A patch of beta strands and neighboring loops forms the surface that this nanobody covers on its target, a cyanobacterial transcriptional repressor. Structures and binding effects alike are computed estimates, untested by experiment.

Target sequence: MGKPTRSQQQVLALLDRLNRPVSAREIYDHLSRESRIGMATVYRALDALRREGTIKVGVRANGEAAYSPLPLDRHYLHCLHCGCDIPLAACPLGHNLQPLDPAIPFTVYYHTLEFFGVCGDCQGVAS

Starting nanobody: QVQLVESGGGLVQAGASLRLSCAASGSLVSFSTNAMGWYRQAPGKQRELVAAISSKSRLTNYADSVKGRFTISRDRAKNMVYLQMNSLKPEDTAVYYCNFLYREDGELEESWGQGTQVTVSS

Numbering runs sequentially along each chain, rather than by an antibody scheme. Substituted residues always belong to the binder, and the residues they contact belong to the target. Each step is compared with the baseline, the best design so far.

Q: We try lysine in place of CDR1's Ala35, which grazes Asp85. CDR2 gets methionine in place of both Ala52 and Leu59, and tyrosine in place of Thr60, all near the target's Ile86. Which should bind more tightly, variant or baseline?

A: The baseline, by prediction. The variant has no reliable pose; the added bulk may crowd this strand.

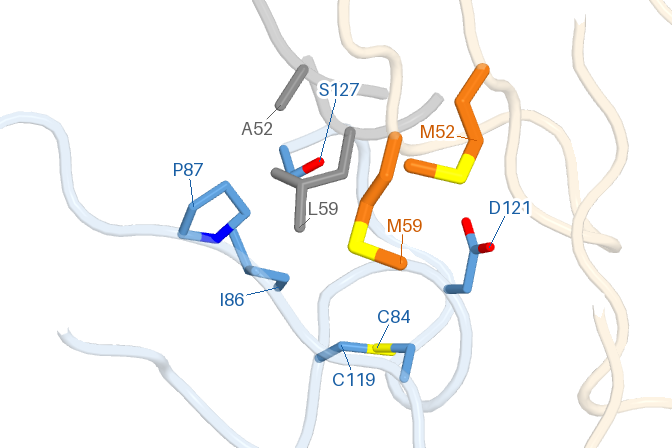
Methionines 52 and 59 near Ile86 and Pro87, with old side chains gray, new ones orange and target residues blue. Here and below, any dashes link polar atoms that lie close in one sampled model; the text counts only contacts that most of the models share.

Q: Lysine goes in place of CDR2's Ser57, which has no lasting contact, and methionine in place of CDR3's Leu108, which rests on Tyr76 and Asp85. Does this cost any binding?

A: No, predicted binding holds, and the baseline stays. Lys57 finds no partner, while Met108, similarly hydrophobic, keeps leucine's contacts.

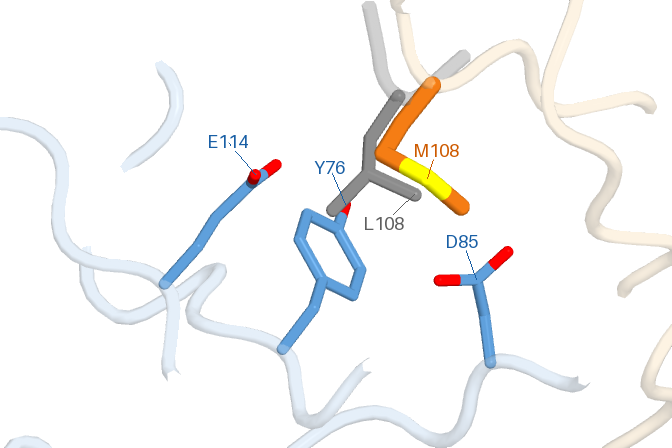
Methionine in place of Leu108, beside the target's Tyr76 and Asp85.

Q: Should phenylalanine in place of Leu108, at that same Tyr76 and Asp85 patch, bind worse?

A: No, it is predicted to bind about the same, and Leu108 stays. The pose is uncertain, so the ring's fit is unknown.

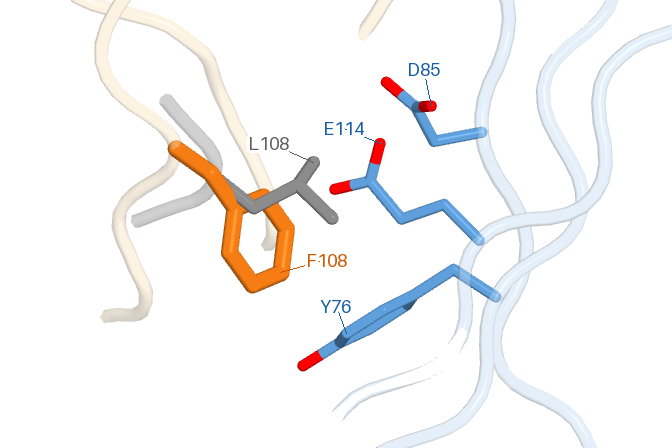
Phenylalanine 108, overlaid on the earlier pose near Tyr76 and Asp85.

Q: CDR2's Asn61 touches Ile86 and hydrogen-bonds to Pro87's backbone. Judge tyrosine in place of Asn61: does binding drop?

A: Yes, the prediction drops, and we keep asparagine. No dependable pose emerges; a long ring probably cannot reproduce the small amide's bond.

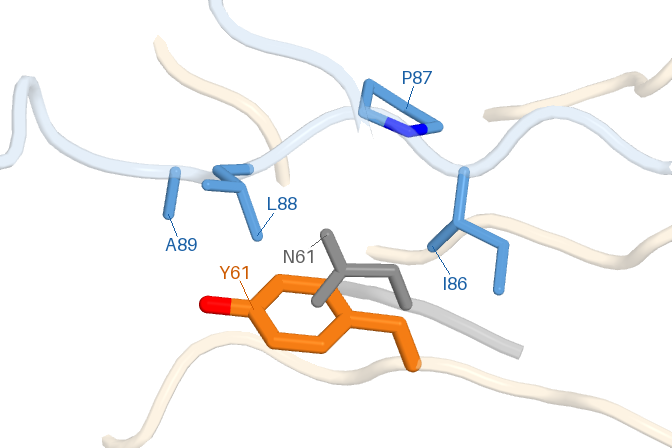
Tyrosine in place of Asn61, near the target's Ile86 and Pro87.

Q: Take threonine in place of Ala35, beside Asp85; glycine in place of Ser55 and lysine in place of Ser57, both without steady partners; and methionine in place of Leu108, on Tyr76 and Asp85. What happens to affinity?

A: Predicted affinity rises, making this the baseline. The pose shifts: Thr35 hydrogen-bonds to Asp85's backbone, Lys57 meets Asp121, and Met108 keeps its patch. The binder's Gln46, Arg47 and Leu59 gain contacts, while Asn61 leaves Ile86. Lys57 and Met108 were neutral earlier, suggesting that Thr35, Gly55 or the combination matters.

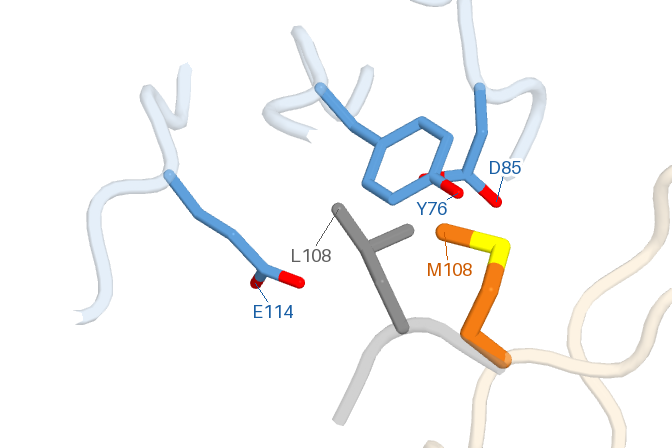
Methionine in place of Leu108, with the target's Tyr76, Asp85 and Glu114.

Q: We put glutamine in place of Thr33, which grazes Cys82 and Cys84; aspartate in place of both Thr35, bonded to Asp85, and Ser54, which skims Ile86 and Asp121; and histidine in place of the unengaged Tyr102. Which binds more tightly?

A: The baseline, by a wide predicted margin. The variant's placement is unresolved, but its new acids might repel the target's aspartates.

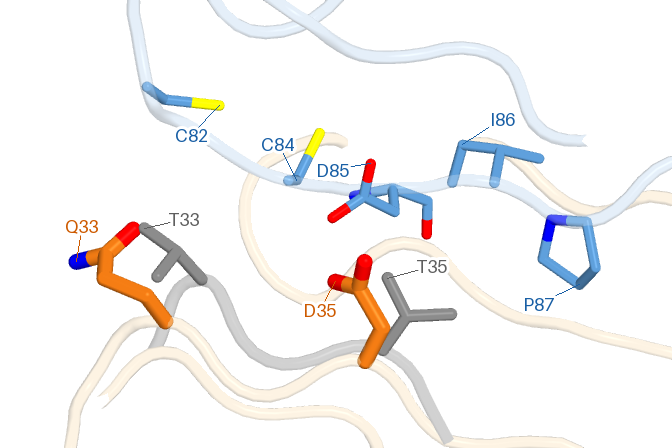
Aspartate 35 and glutamine 33, overlaid on the earlier pose near Cys82, Cys84 and Asp85.

Q: In CDR3, Glu107 lies against Arg60, while Glu110 salt-bridges Arg74 and hydrogen-bonds to Tyr76. Do tyrosine in place of Glu107 and aspartate in place of Glu110 cost anything?

A: No, modeled binding holds, and the baseline stands. Tyr107 moves to Pro21 and Gly58, and Asp110 keeps the bridge but misses Tyr76. Gains and losses may cancel.

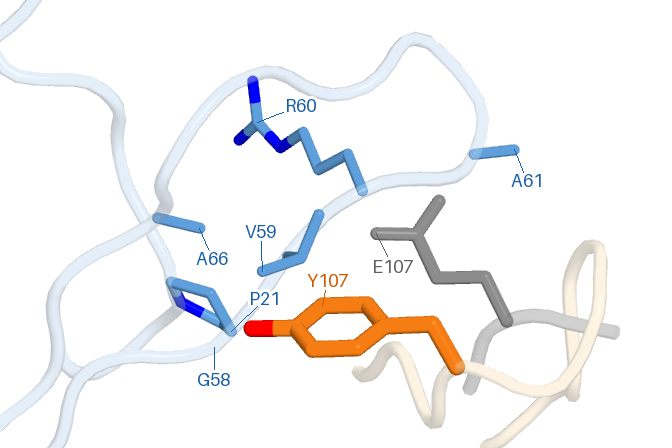
Tyrosine in place of Glu107, near the target's Pro21, Gly58 and Arg60.

Q: Consider proline in place of Thr33, at the edge of Cys82 and Cys84, and histidine in place of CDR3's Arg103, which hydrogen-bonds to His78 and salt-bridges Asp85 and Glu114. Should this bind worse?

A: No, it is expected to bind better, and both carry forward. Pro33 settles against Gly83, and His103 hydrogen-bonds to Asp85. A stiffer CDR1 or a compact hydrogen-bonding ring may outweigh the lost bridges.

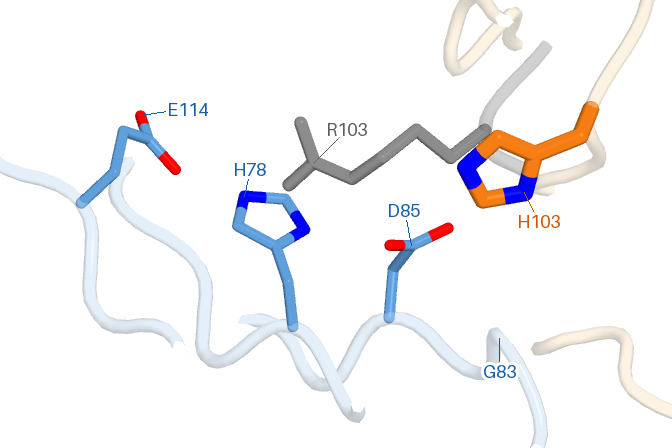
Histidine in place of Arg103, among the target's His78, Asp85 and Glu114.

Q: Judge isoleucine in place of Ser54, grazing Asp85 through Pro87; arginine in place of Leu59, on Cys119 and Asp121; phenylalanine in place of Gly106, skimming Ala61; and asparagine in place of Met108, on Tyr76 and Asp85. Does binding drop?

A: Yes, steeply in the model, so none is kept. Yet Ile54 packs against the strand, Arg59 salt-bridges Asp121, and Asn108 hydrogen-bonds to Asp85. These contacts do not explain the fall, though burying polar groups at 59 and 108 may be costly.

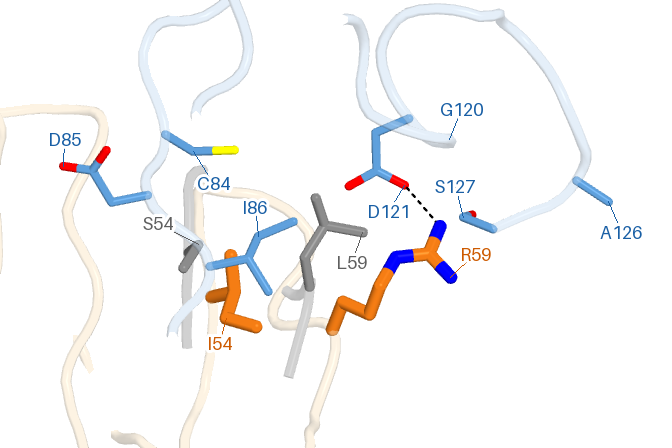
Arginine 59 and isoleucine 54, near the target's Cys84, Ile86 and Asp121.

Q: Leu59 rests on Cys119 and Asp121, and Glu110 touches Arg20 and salt-bridges Arg74. What do tryptophan in place of Leu59 and methionine in place of Glu110 do to affinity?

A: They raise computed affinity and join the baseline. Trp59 lies on Ile86, Met110 keeps Arg20 without the bridge, and the binder's Arg58 backbone bonds to Asp121. Burying more nonpolar surface plausibly helps.

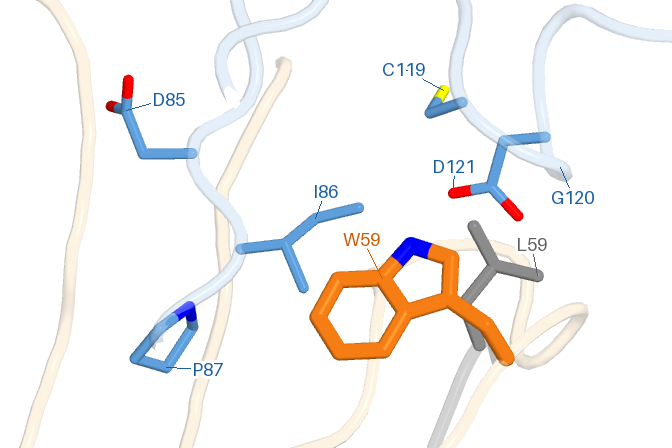
Tryptophan in place of Leu59, near the target's Ile86, Cys119 and Asp121.

Q: CDR1's Ser30 has no regular partner. With threonine in place of Ser30, which design binds more tightly?

A: Neither; the predictions look equivalent, and serine stays. Thr30 is also unengaged, and losing the binder's Arg58 backbone bond seems to matter little.

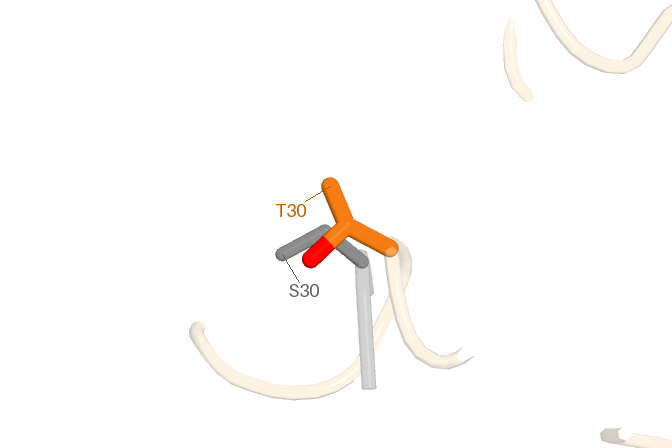
Threonine in place of Ser30, with no target residue close enough to draw.

Q: Does glutamate in place of CDR2's Gly55, which only brushes Asp121, cost us anything?

A: No, predicted binding holds, and we retain glycine. Glu55 makes no lasting contact, so it probably faces solvent.

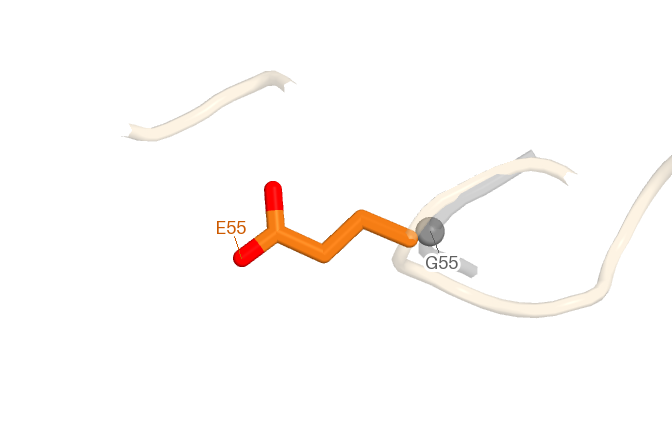
Glutamate in place of Gly55, with no target residue near enough to show.

Q: CDR2's Lys56 leans on Asp121, and His103 hydrogen-bonds to Asp85 and Gly83's backbone. Should tyrosine in place of Lys56, with glutamine in place of His103, bind worse?

A: Yes, far worse by prediction, so the baseline stands. No trustworthy pose remains; losing either the positive charge near Asp121 or histidine's bonding geometry could be responsible.

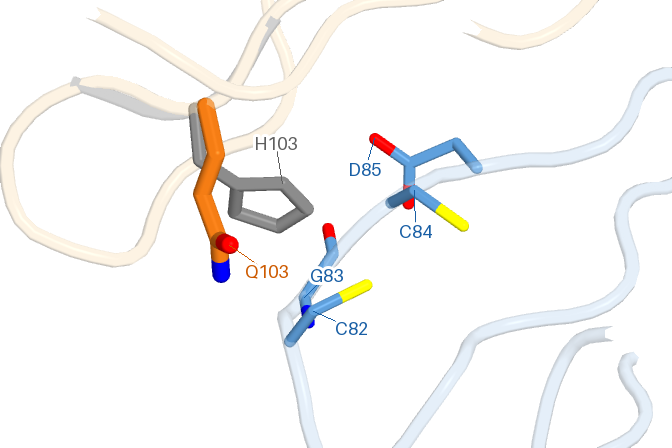
Glutamine 103, overlaid on the earlier pose near Gly83 and Asp85.

Q: Judge two reversions: leucine in place of Met108, on Tyr76 and Asp85, and glutamate in place of Met110, on Arg20. Does binding drop?

A: Yes, the estimate falls sharply, and both methionines stay. Leu108 keeps the patch and Glu110 regains its Arg74 bridge, but the binder's framework loses contacts from Gln46 to Pro71 and Trp112 to Arg74. Leucine and methionine looked interchangeable at 108 earlier, so position 110 is the likelier cause.

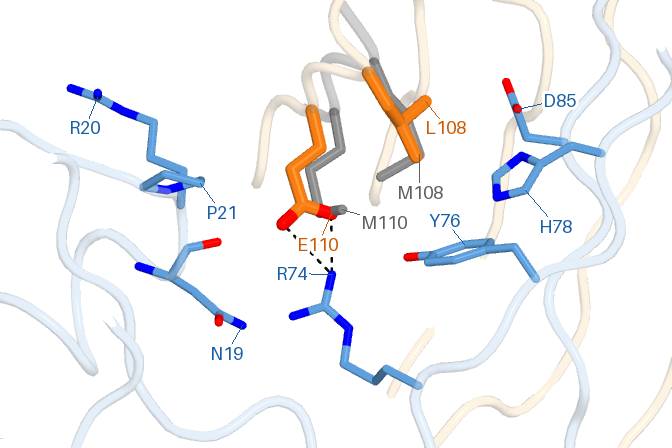
Glutamate 110 and leucine 108, near the target's Arg20, Arg74 and Tyr76.

Q: CDR2's Arg58 touches Gly120 and Asp121, bonding to the latter through its backbone. What does aspartate in place of Arg58 do to affinity?

A: It raises predicted affinity and enters the baseline. Asp58 has no steady contact, and Trp59 leaves Ile86. However, the binder's Lys57 now hydrogen-bonds with Asp121 and Val125 and touches Ser127. The benefit appears indirect, through a rearranged loop.

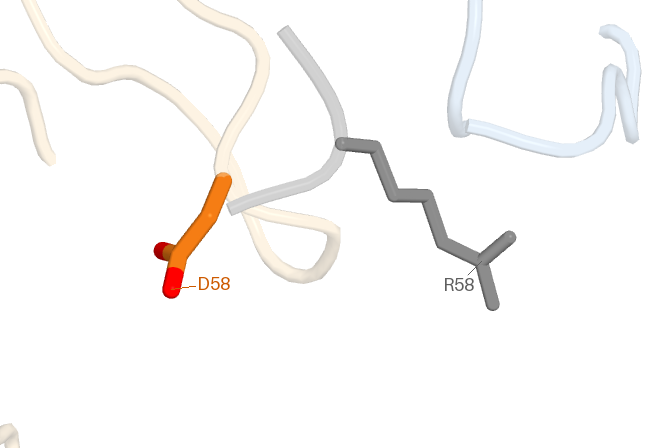
Aspartate in place of Arg58, with the old binder overlaid on the new pose and no target residue nearby.

Q: We try valine in place of Ala52, on Pro87; tyrosine in place of both Lys56, backbone-bonded to Asp121, and His103, bonded to Gly83 and Asp85; and phenylalanine in place of Met108, on Tyr76 and Asp85. Which binds more tightly?

A: The baseline, by far in the model. The variant has no credible pose. Changing 56 and 103 together again accompanies a large loss, though added bulk elsewhere may contribute.

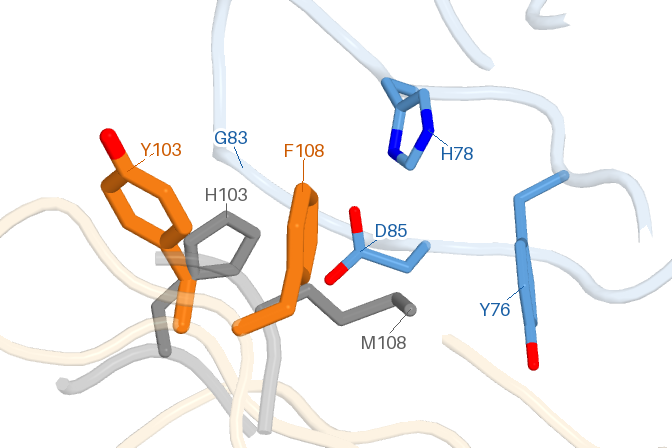
Tyrosine 103 and phenylalanine 108, overlaid on the earlier pose near Tyr76, His78 and Asp85.

Q: Take valine in place of Gly55, grazing Cys84 and Asp121; serine in place of Gly106, skimming Ala61; and glycine in place of both Lys57, which holds Asp121, Val125 and Ser127, and Glu107, which contacts Arg60 and Ala61. Is there a cost?

A: Yes, much predicted binding is lost, and the baseline stays. The pose is uncertain; the new glycines probably remove useful contacts and loosen both loops.

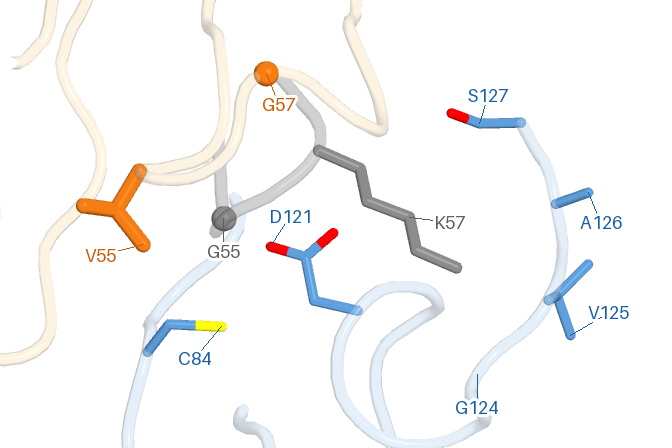
Glycine 57 and valine 55, near the target's Asp121, Val125 and Ser127.

The best design overall is the baseline that acquired Asp58. It has a confidently modeled interface and is predicted to bind far better than the start.

Final nanobody: QVQLVESGGGLVQAGASLRLSCAASGSLVSFSPNTMGWYRQAPGKQRELVAAISGKKDWTNYADSVKGRFTISRDRAKNMVYLQMNSLKPEDTAVYYCNFLYHEDGEMEMSWGQGTQVTVSS

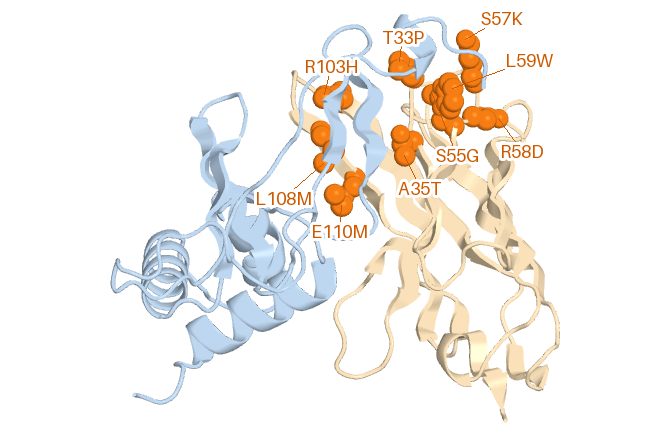
The final complex, with the target pale blue, the binder pale orange and substituted side chains as orange spheres.

The predictions favor compact binder residues along the target's Cys82 to Pro87 stretch: Pro33 and Ala52 for packing, and Thr35, Asn61 and His103 for hydrogen bonds. In CDR3, they favor hydrophobic side chains at 108, against Tyr76 and Asp85, and at 110, against Arg20. Around the target's Asp121 and tail, they favor lysines at 56 and 57, aspartate over arginine at 58, and tryptophan at 59, which ends up against Gly120 and Val125 through Ser127.

They argue against tyrosine at 61 and, less firmly because those substitutions came in groups, against bulk at 52, charge at 35, and replacing Lys56 and His103 together. Nor do they reward salt bridges for their own sake: on this surface, close packing and backbone hydrogen bonds appear to matter more.